# Designing a minibinder for a Perkinsela leucine-rich repeat protein

How does a small helical protein grip a sheet crowded with charged side chains? The target, a leucine-rich repeat protein from Perkinsela sp. CCAP 1560/4, presents strands and loops where acidic, basic and aromatic groups lie side by side. Water already suits many of these groups, so a binder must compensate for the water it displaces.

Target sequence: MKIVKMCRNALSGTIQLADLPGKMEVVDISFNNLIGCLDLDRLPATVRTLYLRENKFTGEISLEHLPKCFKYLSLQNNQLSGTICLTFLPPAFQSLHLRKNNFEGSLNFTQLPNSISEMYLSENRFSGTVDLGNLPESMEDLDVGNNAISGTVREPLGLRAVFDGNDELTVERIE

Starting binder: MLENKIEEFLELAKEAGYKEPPEEMLKEAKEKLSELIKKKGSNKEFSDFIYEFFDKLDKYLMENQ

In silico complex, binder last:
Amino acid sequence: MKIVKMCRNALSGTIQLADLPGKMEVVDISFNNLIGCLDLDRLPATVRTLYLRENKFTGEISLEHLPKCFKYLSLQNNQLSGTICLTFLPPAFQSLHLRKNNFEGSLNFTQLPNSISEMYLSENRFSGTVDLGNLPESMEDLDVGNNAISGTVREPLGLRAVFDGNDELTVERIE
Amino acid sequence: MLENKIEEFLELAKEAGYKEPPEEMLKEAKEKLSELIKKKGSNKEFSDFIYEFFDKLDKYLMENQ
């Protein structure tokens, strides 16, 4: 079995990602009432897509040991917290959706994989400054709106970037 | 390309085992995206469109699987 779809099933309690079958490639257990922590270090090596949107997951996550084939992560609209490290994303990684959580701390965009296409990080508590000078050419969309990012950024050409809702952030436009 | 975002989402949904949405829903979304491009919408307007359309599409796919 390569695909698990158990969305909108009123599932409750916790999930152990290490217990997923070793052939799993795509997991979508979105729109349930699952609680507890997520251990992303324990995903089967075959998983490339994980959608756990719209649950009640809490605690911190690590993106440092995702499977090498991993491409798509969506954890939007949970209660996840803590900091996020973006410097160890796997080489095939394309899409990160973390909107509407309680993540905090700074964001380091200087070591993103050359496959990255989009990051939707809005409605969290991310803070500090960001450096957009070395984004991969593959990057098409970056949304860091409604956070606590500060300092000054120069708006990149060719990137659909959203900075709105960061009250201490100055965005310099290039004409 | 922004125009490809709809097709990329559909490929991901198909890979996850979801059925294709009605052609009229896709046509409406492409028309709204085209209008936004013509008026030179802001990055925020594009992001809002992406969130709204894909949320609608997710709802449809979940209800009709």

All structures and outcomes here are computed, and none has been tested by experiment. Each round is compared with the parent sequence, the best design so far, and only replacements that improve on it are carried forward.

## Round 1: S47M

Problem: What happens when methionine replaces Ser47 in the binder's helix 3?

Solution: S47M gives a large predicted gain and enters the parent sequence. The starting binder cannot be placed reliably, whereas Met47 settles against target Tyr120, Asp141, Asp143, Arg160 and Val162. Its flexible, nonpolar chain probably fills space that serine cannot reach.

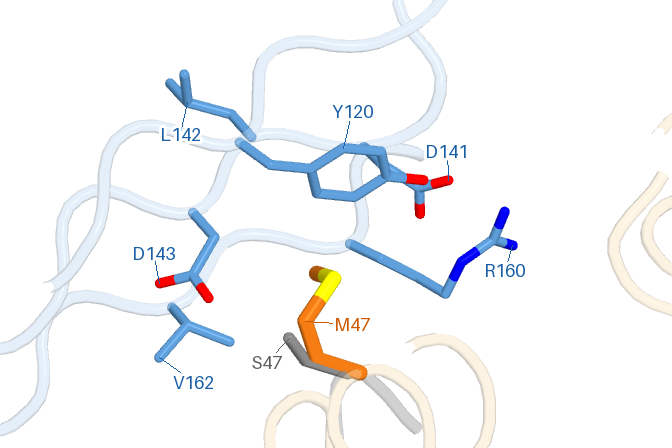
S47M beside target Tyr120, Asp143, Arg160 and Val162, with the old side chain gray, the new one orange and target residues blue. In every panel, a dashed line is a polar contact in that particular model; the text counts only contacts that most of the models share.

## Round 2: K44D/Q65D

Problem: How does the binder fare with aspartates at positions 44 and 65?

Solution: With K44D/Q65D, predicted affinity falls sharply. In the parent, Lys44 grazes target Val162 and Asp164, and the terminal Gln65 hydrogen-bonds to the backbone of target Cys7. The variant has no dependable placement. Repulsion from Asp164 is plausible, but either replacement could be responsible.

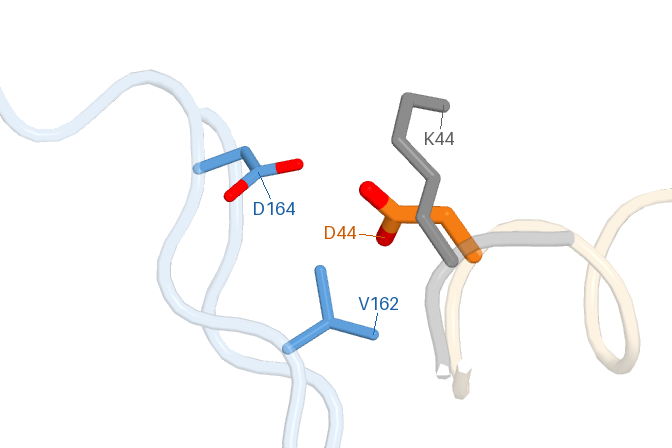
K44D near target Val162 and Asp164, with the variant laid onto the earlier design's pose.

## Round 3: F46W/Y51E

Problem: What if two aromatic residues of helix 3 become tryptophan and glutamate?

Solution: F46W/Y51E brings a large predicted loss. In the parent, Phe46 rests on target Arg160, while Tyr51 lies against target Arg99 and Tyr120 and hydrogen-bonds to Asp143. No convincing binding mode remains. Tryptophan may be too bulky, or glutamate unwelcome near Asp143.

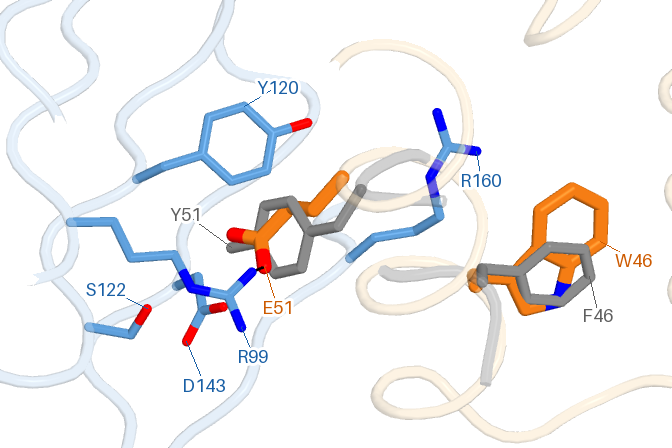
F46W/Y51E with target Arg99, Tyr120, Asp143 and Arg160.

## Round 4: N43Y

Problem: What does tyrosine do in place of Asn43 in helix 3?

Solution: Predicted affinity falls steeply with N43Y. Asn43 touches target Arg160 and hydrogen-bonds to the backbone of Ala161, but with tyrosine the binder's position becomes uncertain. The long ring probably cannot reproduce a short amide's approach to the backbone.

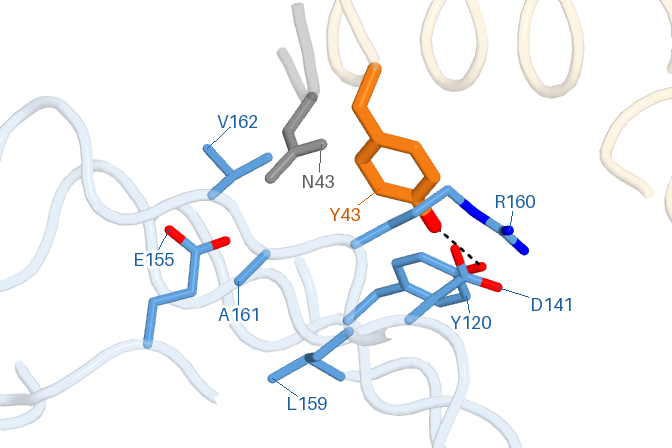
N43Y beside target Leu159, Arg160, Ala161 and Val162.

## Round 5: L2Y

Problem: How does tyrosine compare with Leu2 in the binder's helix 1?

Solution: L2Y produces a predicted loss. Both side chains lean on target Arg160. Elsewhere, binder Lys5 gains a salt bridge to target Glu140, and binder Asn43 gains packing against target Ala161, so the contacts do not explain the decline.

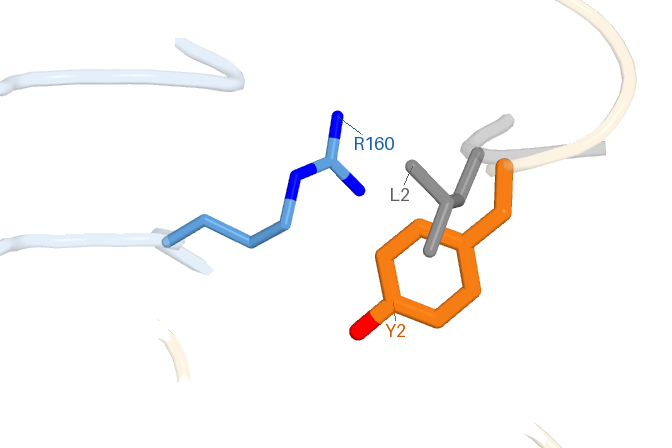
L2Y next to target Arg160.

## Round 6: L2I/F54D

Problem: What follows from isoleucine at binder position 2 and aspartate at 54?

Solution: Predicted affinity rises with L2I/F54D, and both replacements are kept. Ile2 retains leucine's contact with target Arg160. In helix 3, Phe54's packing against target His97 gives way to a salt bridge from Asp54 to target Arg53. The backbone of binder Met1 gains a hydrogen bond to target Glu140, while Met47 loses touch with target Asp141. Charge pairing may help, but neither replacement is tested alone.

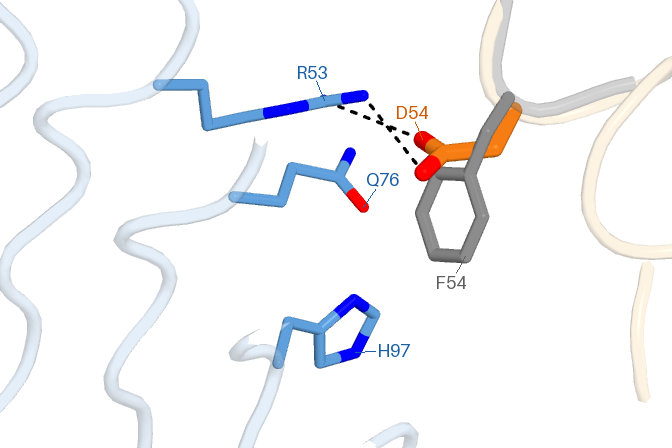
F54D with target Arg53, Gln76 and His97.

## Round 7: G17A

Problem: What does adding a methyl group to the binder's loop residue Gly17 do?

Solution: G17A causes a large predicted loss. The backbone hydrogen bond to target Lys5 survives, and binder Met47 regains contact with target Asp141, so the contacts offer no explanation. The loop may need a backbone shape that glycine adopts more easily.

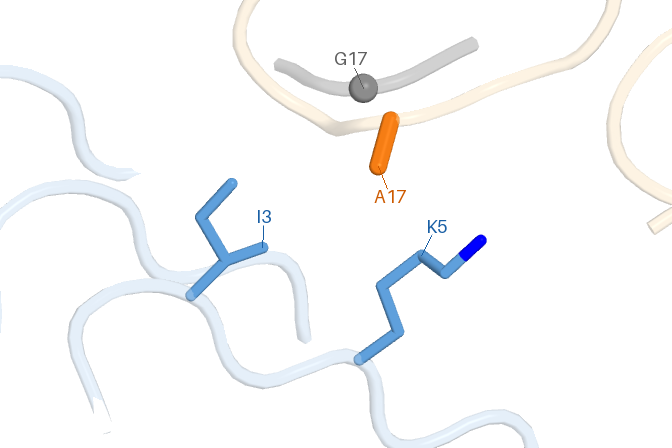
G17A near target Ile3 and Lys5.

## Round 8: M47Y

Problem: How does an aromatic ring fare at binder position 47?

Solution: M47Y makes predicted affinity fall sharply. Methionine nestles among target Tyr120, Asp143, Arg160 and Val162, whereas the tyrosine variant finds no reliable placement. A broad, rigid ring probably fits this space poorly.

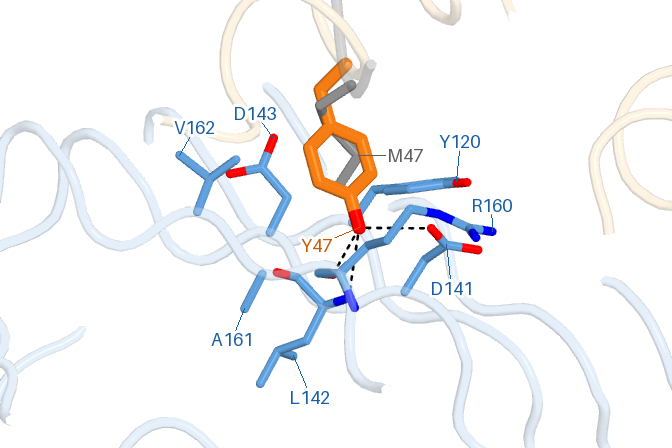
M47Y among target Tyr120, Asp143, Arg160 and Val162.

## Round 9: K5N/K44R

Problem: What if two binder lysines become asparagine and arginine?

Solution: The result of K5N/K44R is a large predicted loss. In helix 1, Lys5 forms salt bridges with target Glu118 and Asp141 and a hydrogen bond with Tyr120, despite the nearby positive Arg160. Asn5 only brushes Glu118. Arg44 improves on lysine's faint contacts, pairing with target Asp143 and Asp164 and resting on Val162.

The binder also shifts: Met47 reaches target Asp141, but Ile2 leaves target Arg160 and Met62 leaves target Phe31. Losing the Lys5 network may outweigh the new bridges, though the two effects cannot be separated.

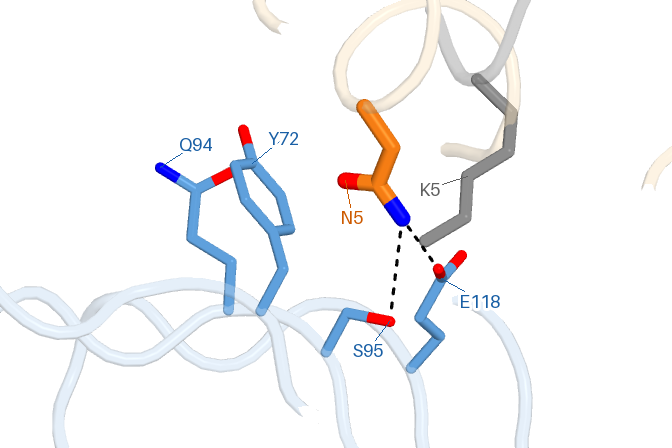
K5N near target Tyr72 and Glu118, with the old binder laid onto the new pose.

## Round 10: M47S

Problem: What happens when serine returns to position 47 of this parent sequence?

Solution: Predicted affinity falls a long way with M47S. Serine hydrogen-bonds to target Asp143 but gives up methionine's broad packing. Binder Ile50 and Tyr51 gain contacts with target Tyr120 and Ser122, respectively, while binder Lys5 loses its bond to Tyr120. These adjustments apparently cannot substitute for filling the space.

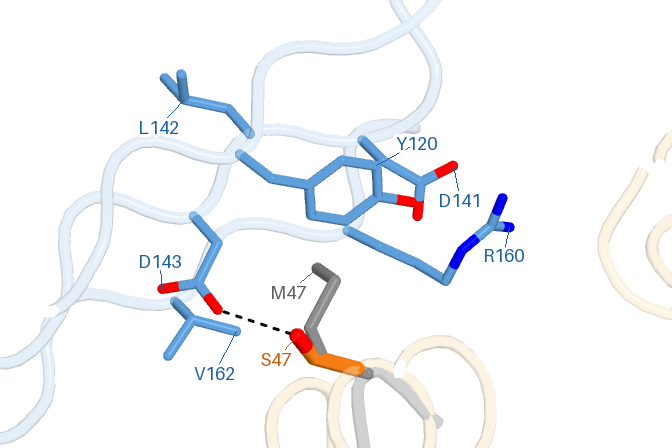
M47S with target Tyr120, Asp143, Arg160 and Val162.

## Round 11: K44S/Y51F

Problem: How does helix 3 respond to serine at 44 and phenylalanine at 51?

Solution: K44S/Y51F leads to a large predicted loss. Ser44, like lysine, hardly reaches target Val162 and Asp164. Phe51 stays against target Arg99 and Tyr120 but cannot hydrogen-bond to Asp143. Both the missing hydroxyl and the removal of a positive charge near target acids may contribute.

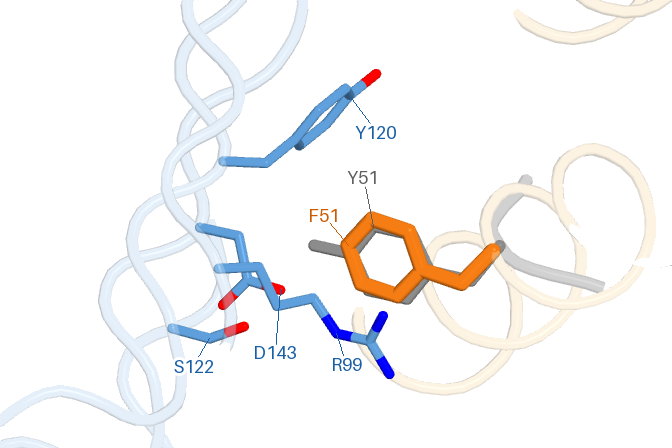
Y51F beside target Arg99, Tyr120, Ser122 and Asp143.

## Round 12: I2N

Problem: What does a polar amide do at binder position 2?

Solution: Under I2N, predicted affinity falls steeply. A hydrogen bond to target Arg160 replaces isoleucine's packing, and binder Met1 loses its backbone bond to target Glu140. Arginine has a hydrocarbon stem, and covering it may be worth more than a bond that competes with water.

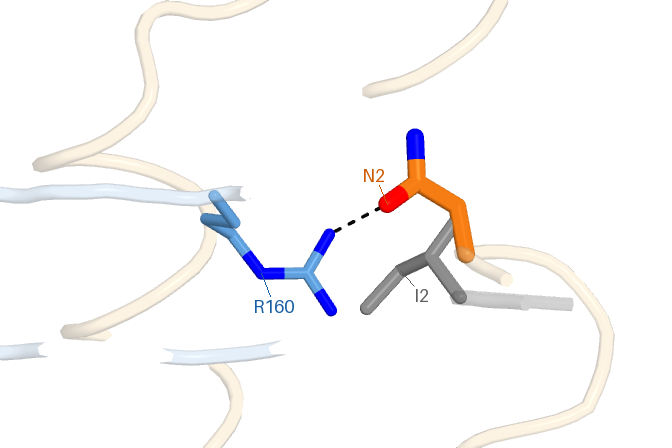
I2N next to target Arg160.

## Round 13: I2V

Problem: What if binder Ile2 is shortened by one carbon?

Solution: I2V gives a predicted loss. Valine still meets target Arg160, though perhaps over less surface. Together with the tyrosine and asparagine results, this suggests a preference for an aliphatic side chain of about isoleucine's size.

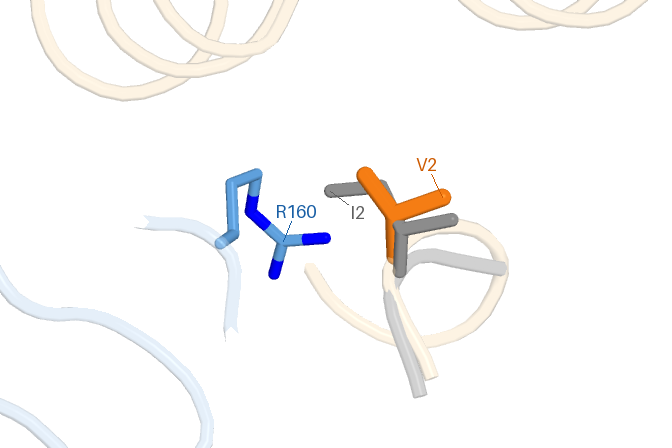
I2V beside target Arg160.

## Round 14: M47Q/M62K

Problem: How do glutamine and lysine compare with two methionines of helix 3?

Solution: Predicted affinity falls with M47Q/M62K. Gln47 keeps contact with target Asp143 and Val162 and bonds to the Arg160 backbone, but leaves Tyr120. Lys62 still touches target Cys7 and Arg8, trading Phe31 for a salt bridge to Asp28. Binder Asn43 gains a hydrogen bond to target Glu155, while Met1 loses its bond to target Glu140. Lost packing against either aromatic ring could account for the result.

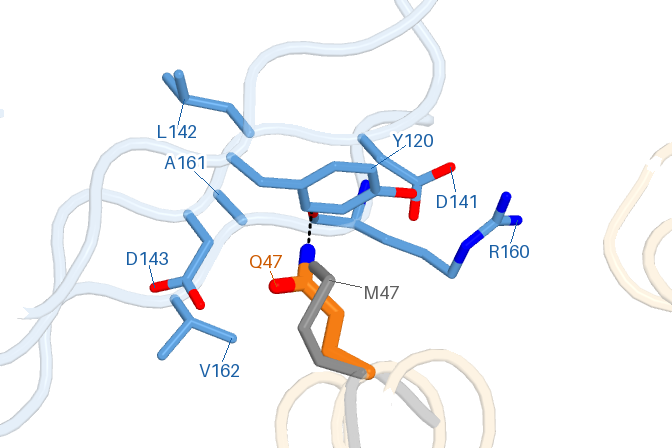
M47Q among target Tyr120, Asp143, Arg160 and Val162.

## Round 15: D58F

Problem: What happens when phenylalanine replaces Asp58 in helix 3?

Solution: D58F yields a predicted gain and joins the parent sequence. Both residues lie against target Phe31 and Arg53, but only aspartate forms a salt bridge with the arginine. The ring probably covers this patch better, while binder Asp54 still pairs with Arg53. Binder Met47 and Tyr51 also pick up target Asp141 and His97, respectively, and binder Lys59 forms a salt bridge with target Glu54.

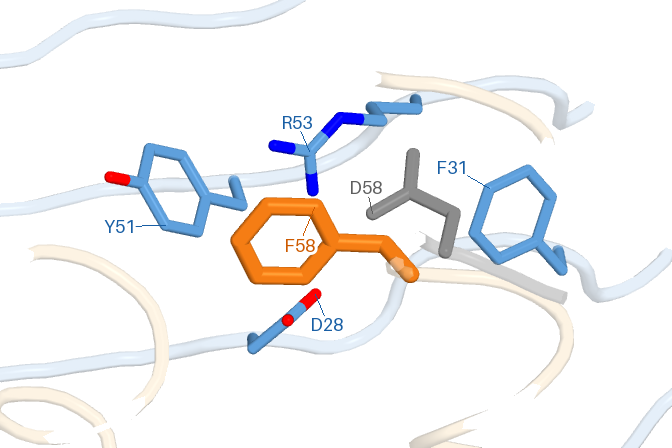
D58F with target Asp28, Phe31, Tyr51 and Arg53.

## Round 16: I50E

Problem: What does glutamate do in place of Ile50 in helix 3?

Solution: With I50E, predicted affinity falls. Isoleucine only skims target Tyr120, Asp141 and Arg160. Glutamate hydrogen-bonds to Tyr120 and pairs with Arg160, but it sits near the negative Asp141, and binder Lys5 loses its own bond to Tyr120. Repulsion and competition likely outweigh the new contacts.

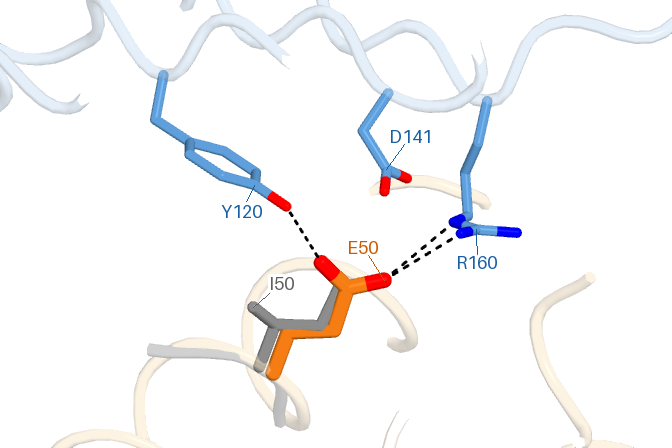
I50E near target Tyr120, Asp141 and Arg160.

## Round 17: Y51F

Problem: What follows from removing only the hydroxyl of binder Tyr51?

Solution: Y51F alone brings a predicted loss. The ring still meets target Arg99 and Tyr120, but it leaves His97 and touches Asp143 without a hydrogen bond. Binder Lys59 loses its bridge to target Glu54, while Met62 gains contact with target Arg8. The hydroxyl appears to help anchor the ring, consistent with round 11.

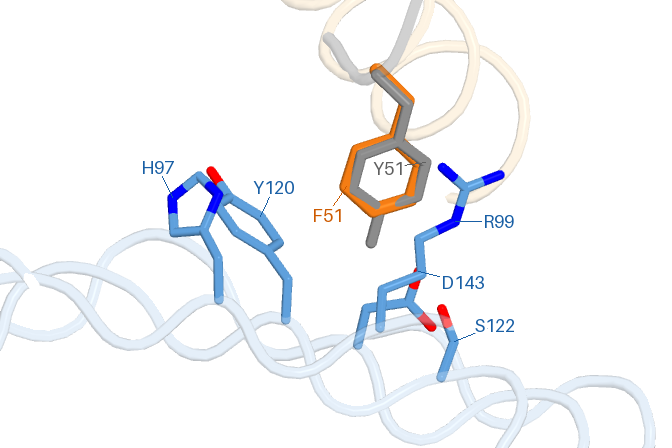
Y51F beside target His97, Arg99, Tyr120 and Asp143.

## The resulting design: L2I/S47M/F54D/D58F

The best design comes from round 15. It shows a large predicted gain over the start, and its interface is modelled with confidence.

Final sequence: MIENKIEEFLELAKEAGYKEPPEEMLKEAKEKLSELIKKKGSNKEFMDFIYEFDDKLFKYLMENQ

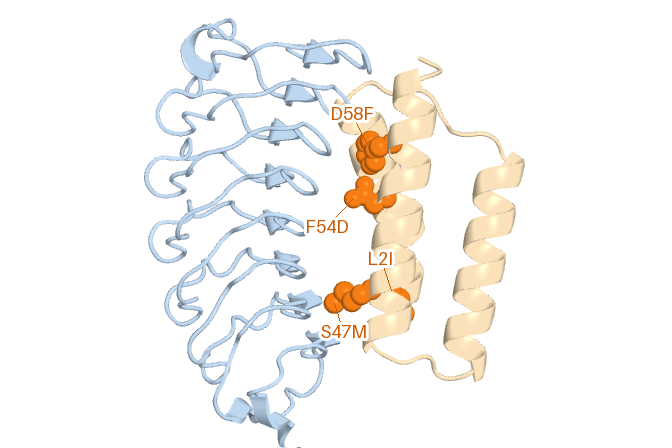
The whole final complex, with the target pale blue, the binder pale orange and side chains that differ from the start as orange spheres.

## What this target wants from a binder

The predictions favor an interface carried mainly by helix 3. The clearest preference is for flexible, nonpolar methionine at binder position 47, between target Tyr120, Arg160 and Val162. Phenylalanine suits position 58, against target Phe31 and Arg53, and tyrosine suits 51, where its hydroxyl reaches target Asp143. Asn43 supplies a compact amide for the target backbone. Outside this helix, the favored choices are a medium-sized aliphatic residue at 2 and glycine at 17.

Support is less direct for binder Lys5 against target Glu118 and Asp141, Asp54 against target Arg53, and Met62 against target Phe31, since each is changed only alongside another residue.

The predictions argue against tyrosine at binder positions 2, 43 and 47, smaller side chains at 2 and 47, and an acid at 50 beside target Asp141. Despite the many charges on this surface, they generally favor keeping well-fitted packing over trading it for an extra hydrogen bond or salt bridge.